The starting design was a nanobody (VHH) modelled against very short patch repair endonuclease, a bacterial DNA repair enzyme. It sat on a largely helical surface, held mainly by CDR2 and CDR3.

Target sequence: MDTLTPQERSERMSRVKGRNTKPELVVRRLVTALGHRYRLHYGKVPGKPDLAFPGRRKAIFVHGCFWHRHPDPTCPLARLPKSRLDFWLPKLEANRERDLAKRAQLEALGWSVIEIWECELTRAPEQLTERIMDFLGPSQSAMKHLPPDRDEAPAAGP

Starting nanobody: QVQLQESGGGLVQAGGSLRLSCAASGNTSNIAVMGWYRQAPGKERELVAGIIINLKTKYADSVKGRFTISRDNAKNTVYLQMNSLKPEDTAVYYCAVRKVGDDGGPGYRDYWGQGTQVTVSS

Predicted structure:
């Protein structure tokens, strides 16, 4: 059977980086901009969430759409390769099954979980921001507001 | 270090309009939030409008439908168009920005302008 070229396979495998992905960095910058503190890649709970808020028992996962099999049938990033399905499909299905199991384990421990998909950053960034704001609620740092509160002094002149 | 300069305040009759500007200068990389606050005499400073990550705008309920925040990325300038002004909008208006790290860590730093007076007479 014809398969991905060596270059295409290498390119696909480089996209399966497990953390510090470009989508993850965008979400981290947004959460920081909203004034929330968090732990990165938190290994003390199931699933090692990309962002964890242990004091509030909240977790954020940022998924690459291909590697984690985004279930939205319209997602262009999650389309299966045209060849070598015997190689790809078991890997991708195992990832999705593991994600579901780890989310269920987290929820059983009393955690709230949100999954953010790579494609959301470009297809629906305003809605993504609103989902994150609703999920996290008011910021604990400084005050319950956005942008900066009055307790953060204005920039001092010389 | 980021320096913020507000302009466009002044005296206006109720029902009138003003447009505030805030120009950011200095090290303007990684500004993730830009916004306007106001403080009336004897009151706490409150958020008026903000732009988050260049994508999401947020307004105080008291100004929705009357005020519009916008920005010009090329000039690092944020604007507040204020229409249908009321005496209750009288306040010092402050520009504020939040910078985040380019490394994706949780740290941020906030910078404030010196403020511009808006007075709405009845």
């Amino acid at each position: 059977m014809d398969t991905l070229t060596p270059q295409e396979r290498s390119e696909r495998m480089s996209r399966v980086k497990g953390r510090n992905t470009k989508p993850e960095l965008v979400v981290r910058r947004l959460v920081t901009a909203l004034g929330h503190r968090y732990r990165l890649h938190y290994g003390k709970v199931p699933g090692k969430p990309d962002l964890a808020f242990p004091g509030r028992r909240k977790a954020i996962f940022v998924h690459g759409c291909f590697w984690h099999r985004h279930p939205d049938p319209t997602c262009p990033l999650a389309r299966l390769p045209k060849s070598r399905l015997d190689f790809w499909l078991p890997k991708l299905e195992a990832n999705r099954e593991r994600d579901l199991a780890k989310r269920a384990q987290l929820e059983a421990l009393g955690w709230s979980v949100i999954e953010i998909w790579e494609c959301e950053l470009t297809r629906a960034p305003e809605q993504l921001t609103e989902r994150i704001m609703d999920f996290l609620g008011p910021s604990q740092s400084a005050m319950k507001h956005l942008p900066p509160d009055r307790d953060e002094a204005p920039a001092a002149g010389p | 270090q980021v320096q913020l300069q507000e302009s466009g305040g002044g005296l206006v009759q109720a029902g009138g309009s003003l447009r505030l500007s805030c120009a950011a200068s200095g090290n303007t990389s990684n500004i993730a939030v830009m916004g306007w606050y106001r403080q009336a005499p004897g009151k706490e400073r409150e958020l008026v409008a903000g732009i988050i990550i260049n994508l999401k705008t947020k307004y105080a309920d008291s100004v929705k439908g009357r005020f519009t925040i916008s920005r010009d990325n090329a000039k690092n300038t944020v604007y507040l168009q204020m229409n249908s002004l009321k005496p209750e909008d009288t306040a010092v208006y402050y520009c504020a920005v939040r910078k985040v790290g380019d490394d994706g860590g949780p740290g941020y730093r906030d910078y404030w302008g010196q403020g511009t007076q808006v007075t709405v007479s009845s």

Residues are numbered sequentially along each chain, not by an antibody scheme, and every swap was in the binder. CDR2 lay against target L30, A33, L34, P125 and T129, with binder K56 forming a salt bridge to target E130. CDR3 covered target R28, R29, T32 and A33 and reached the target's loop residues Y38 and S141. All structures and binding effects described here were inferred by computation, and none was measured.

Carrying G101A, the binder was predicted to bind about as well as the starting design. The glycine's backbone had hydrogen-bonded to target R29, whereas alanine made no lasting contact, and binder G105 also lost its bond to target T32. These losses apparently cost little, and the starting sequence remained the working design.

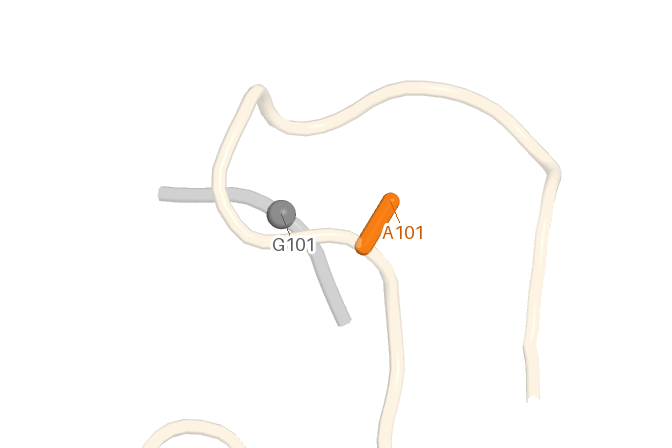
G101A is shown with no target residue near enough to draw; close-ups show old side chains in gray, new ones in orange and target residues in blue. Each close-up shows one of several predicted models, with close polar atoms joined by dashes; the text follows the consensus of the predictions, so the two can differ.

Swapping in G104H weakened predicted binding, and the swap was dropped. The glycine's backbone had bonded to target R28 and Y38, but the variant could not be placed reliably. This part of CDR3 may lack room for a ring, or need a backbone shape that favors glycine.

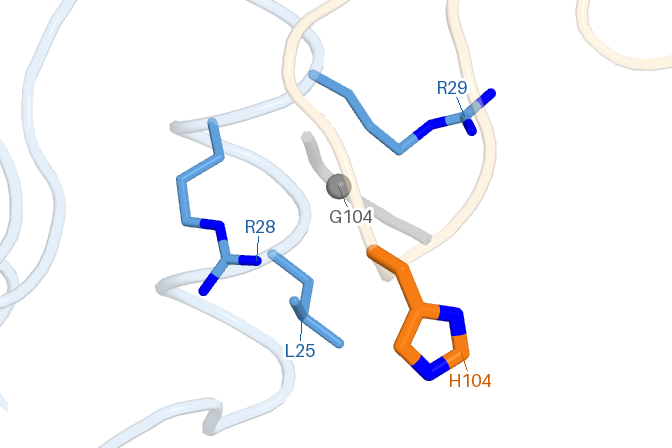
G104H is laid onto the earlier pose, beside target L25, R28 and R29.

As a result of I53M, computed affinity increased, and the variant became the working design. In CDR2, isoleucine had rested on target L30 and A33; methionine lay against target R29 and L30. Binder L55 also gained packing on target L30, and binder K56 on target E130. The longer, unbranched side chain probably let the loop settle more closely against the helices.

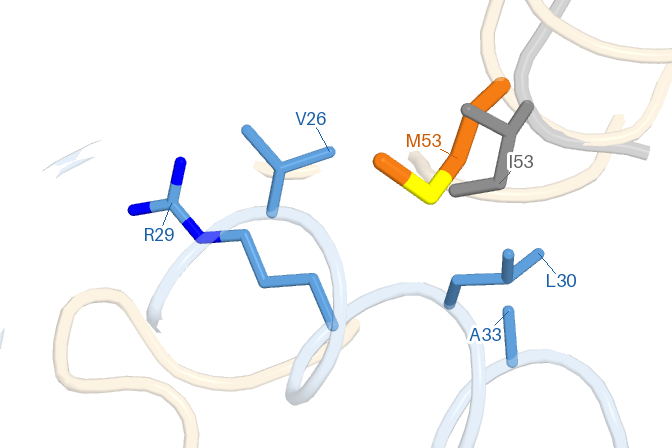
I53M is shown with target V26, R29, L30 and A33.

The G107T variant brought neither gain nor loss in predicted binding and was set aside. Glycine had only grazed target T32, and threonine added just a glancing contact with target R37.

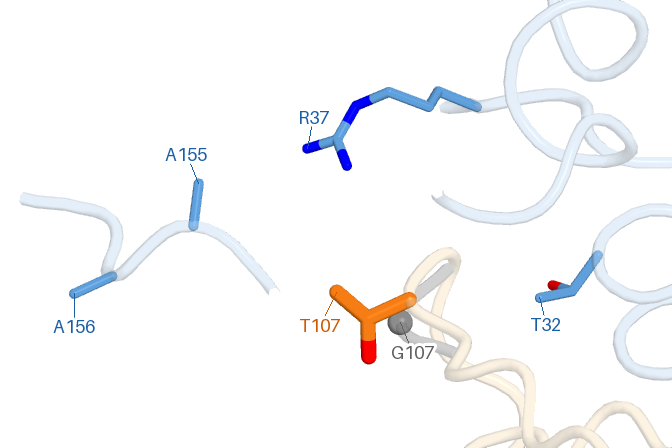
G107T is shown with target T32, R37, A155 and A156.

With Y108F, the modelled interaction roughly matched that of the working design, which was retained. Phenylalanine kept tyrosine's packing on target T32 and G35 and added S141, while binder Y37 met target K144. The hydroxyl therefore seemed dispensable.

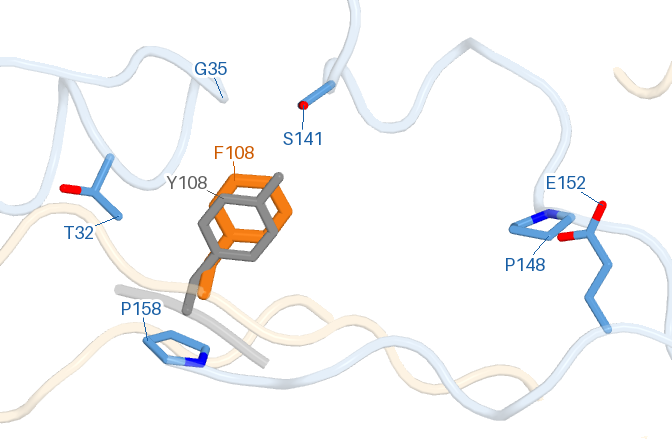
Y108F is shown with target residues including T32, G35 and S141.

Introducing D110V left a far weaker predicted binder, which was discarded. Aspartate had lain against target P147 and P148, and with valine no dependable pose emerged. Replacing a charged side chain with a branched, nonpolar one may have disturbed the shape of CDR3.

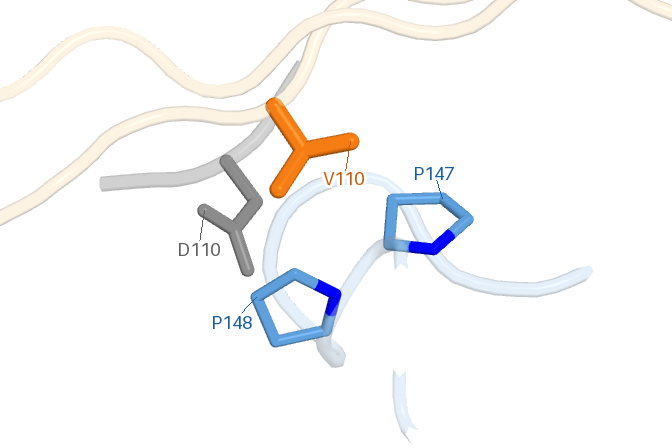
D110V is shown with target P147 and P148.

After V97T, computed affinity held, and the swap was not adopted. Valine had brushed target P147, and the similarly shaped threonine brushed target M143. Binder Y37 gained packing on target K144 while binder Y108 lost it on target G35, possibly an even exchange.

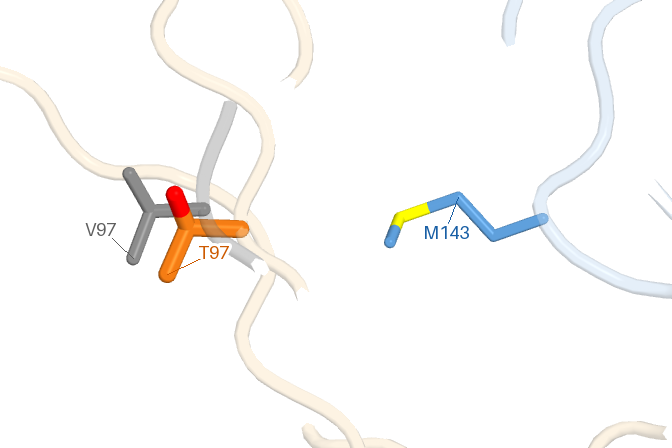
V97T is shown with target M143.

The Y108T variant was predicted to bind worse and was dropped. Tyrosine had covered target T32 and G35, but threonine scarcely reached T32. Binder G104 also lost its backbone bond to target R28, and binder P106 its packing on target Y38, suggesting that the ring helped support the neighboring loop.

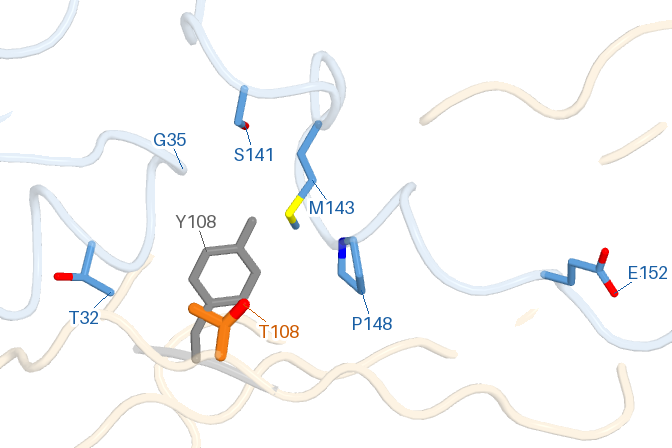
Y108T is shown with target residues including T32, G35 and S141.

Carrying G105R, the binder was expected to bind about as tightly as the working design, which stayed unchanged. Glycine's backbone bonds to target T32 and Y38 gave way to light contact with target R28, T32 and Y38. New packing between binder P106 and target L40 may have compensated.

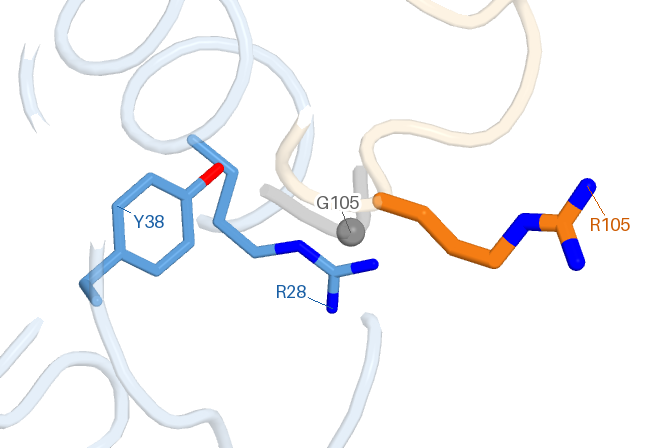
G105R is shown with target R28 and Y38.

Swapping in R98P made predicted binding far weaker, and the swap was rejected. Arginine had packed against target A33 and P147 and hydrogen-bonded to the backbone of A33; the variant had no reliable placement. Proline cannot donate such a bond, and its rigid ring may also have distorted the base of CDR3.

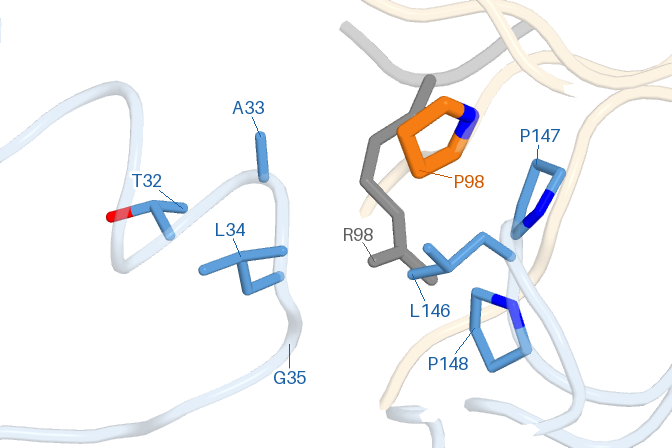
R98P is laid onto the earlier pose, near target residues including A33, L34 and P147.

Following Y108H, modelled affinity held, and tyrosine was retained. Packing on target T32 and G35 was replaced by faint contact with target T32 and S141. Since phenylalanine and histidine were tolerated and threonine was not, an aromatic ring appeared to matter, although histidine's sparse contacts did not explain why.

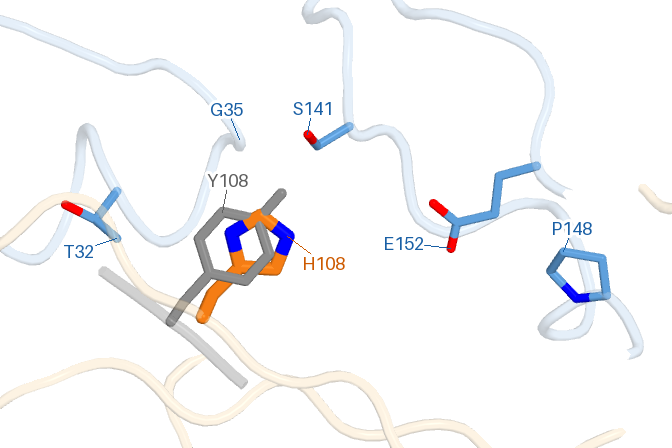
Y108H is shown with target residues including T32, G35 and S141.

The R109K variant was predicted to bind neither better nor worse and was not carried forward. Neither of these positively charged residues steadily engaged the target. The pose shifted and binder Y108 lost its packing on target G35, at no evident cost.

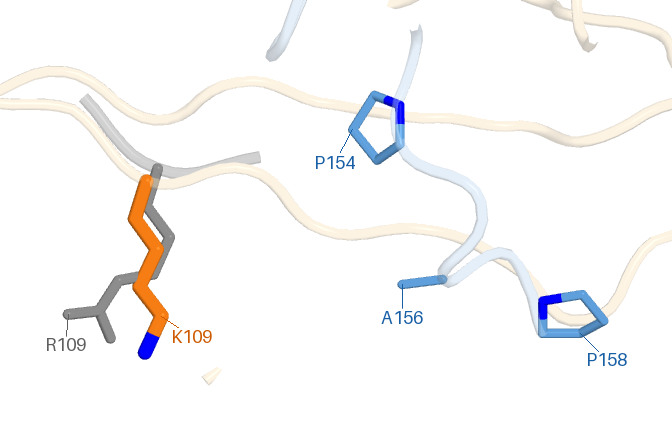
R109K is shown with target P154, A156 and P158.

With L55M, the binder formed a stronger predicted interaction, and the swap joined I53M in the working design. Like leucine, methionine packed against target L30 and P125 and made a backbone-to-backbone hydrogen bond with target E126. Its flexible chain may have fitted this nonpolar patch better, but the unchanged contacts left the gain unexplained.

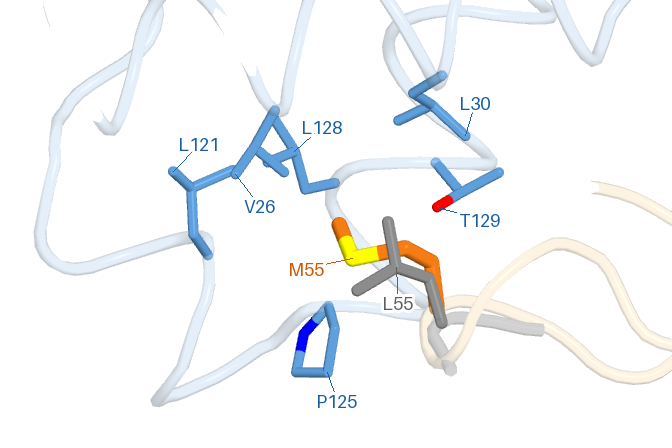
L55M is shown with target V26, L30, L121, P125, L128 and T129.

Introducing P106G produced a stronger predicted binder, which became the working design. Proline had rested on target Y38, whereas glycine made no persistent contact. The pose shifted, and binder D103 gained a salt bridge to target R28 and binder G104 a backbone bond to target T32. Meanwhile, binder N30 lost its bond to target R29, and binder V33 its packing on target A33 and M143. A freer backbone plausibly allowed polar contacts that outweighed these losses.

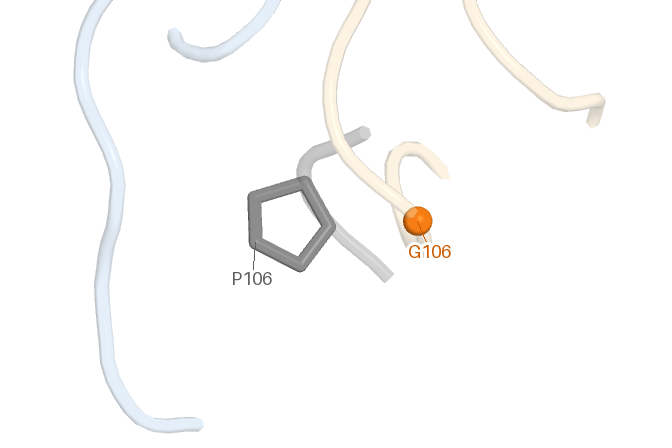
P106G is shown with the old binder laid onto the new pose and no target residue near enough to draw.

As a result of D110L, computed affinity fell sharply, and aspartate was kept. Neither residue steadily touched the target, yet the pose moved. Binder V33 regained target A33, but binder M55 lost its packing on target L121, binder T57 its backbone bond to target E126, and binder R98 its packing on target A33. Together with the D110V round, this suggested that aspartate supported the binding geometry indirectly.

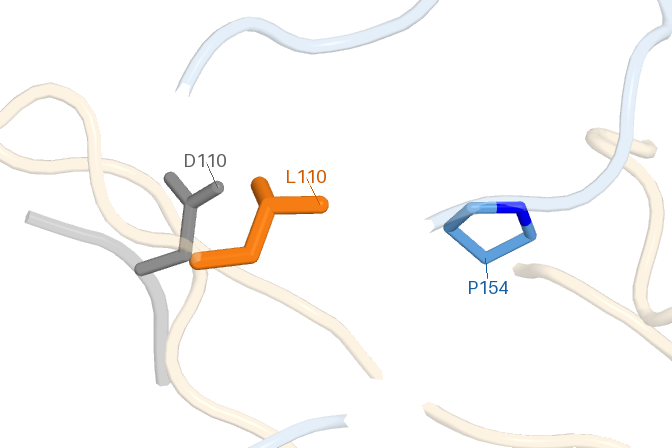
D110L is shown near target P154, with the old binder laid onto the new pose.

The G107E variant left predicted binding about the same and was set aside. Where glycine had skimmed target T32, glutamate formed a salt bridge with target R37. In the shifted pose, binder N30 and V33 recovered target R29 and A33, respectively, but binder D103 lost its bridge to target R28 and binder G104 its bonds to target T32 and Y38. The gains and losses apparently cancelled.

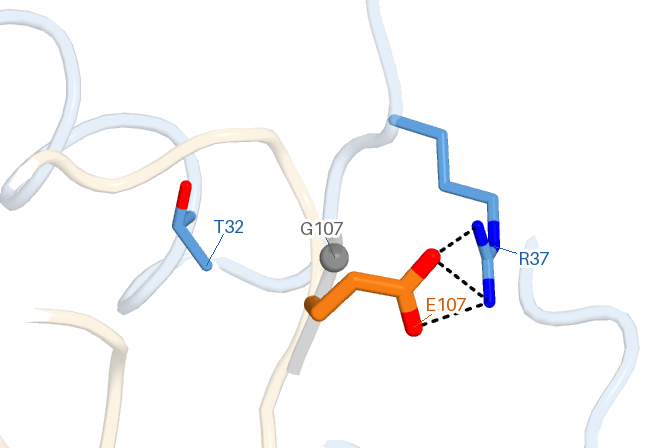
G107E is shown with target T32 and R37.

Carrying Y108F, now on the newer working design, the binder again showed about equal predicted affinity, and the swap was not kept. Phenylalanine gave up the hydrogen bond to target S141, preserved packing on target G35 and S141, and added T32. The pose shifted, bringing binder V33 against target M143 and binder Y37 against target M143 and K144, which may have offset the missing bond.

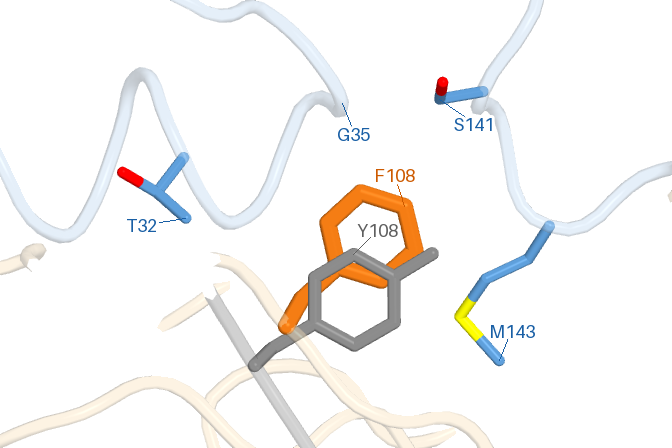
Y108F is shown with target T32, G35, S141 and M143.

Swapping in T57E left an equally good predicted binder, and the working design stood. Threonine's backbone bond to target E126 dwindled to a slight touch. As the pose moved, binder M55 lost target L121 and binder Y37 gained packing on target P148. Placing like charges near each other carried no clear net penalty.

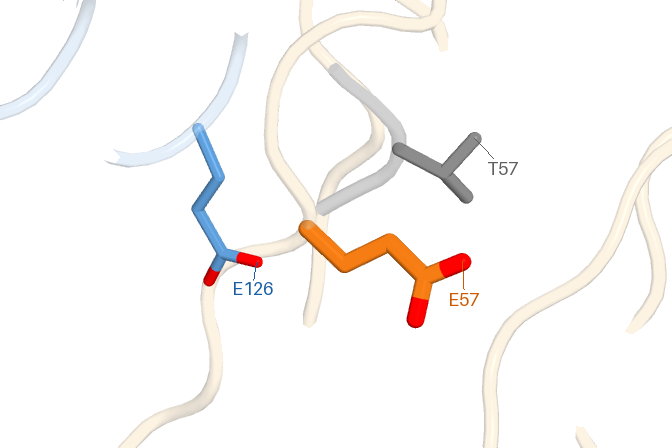
T57E is shown with target E126.

The best design overall was I53M+L55M+P106G, predicted to bind far better than the starting nanobody and with a confidently modelled interface.

Final nanobody: QVQLQESGGGLVQAGGSLRLSCAASGNTSNIAVMGWYRQAPGKERELVAGIIMNMKTKYADSVKGRFTISRDNAKNTVYLQMNSLKPEDTAVYYCAVRKVGDDGGGGYRDYWGQGTQVTVSS

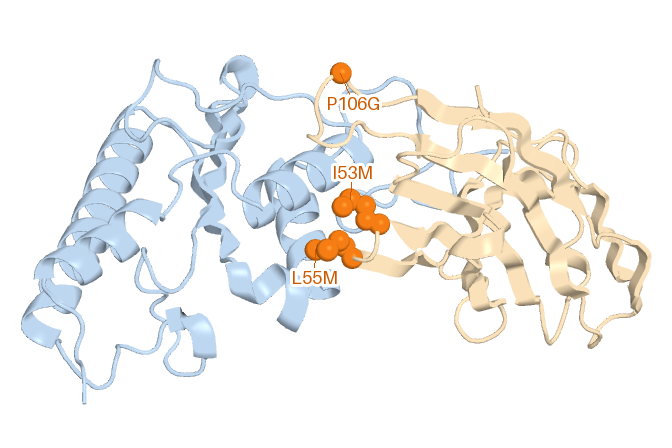
The final complex is shown with the target in pale blue, the binder in pale orange and the side chains that differ from the start as orange spheres.

For this target, the predictions favored flexible, nonpolar methionines at binder positions 53 and 55, the first against target R29 and L30 and the second against target L30, L121 and P125. Beside them, binder K56 paired with target E130, while binder V100 lay on target R29, T32 and A33 and binder W112 on target H145; these positions were never varied. In CDR3, the predictions favored arginine at 98 against target A33, glycine at 104 bonding to target T32 and Y38, and an aromatic ring at 108 near target G35 and S141. They also preferred glycine to proline at 106, which appeared to let binder D103 pair with target R28, and aspartate at 110 even without a steady contact.

Binder positions 57, 97, 101, 105, 107 and 109 tolerated the swaps tried, without benefit. The changes to avoid, by these predictions, were histidine at 104, the small threonine at 108 and, above all, proline at 98 or a nonpolar valine or leucine at 110.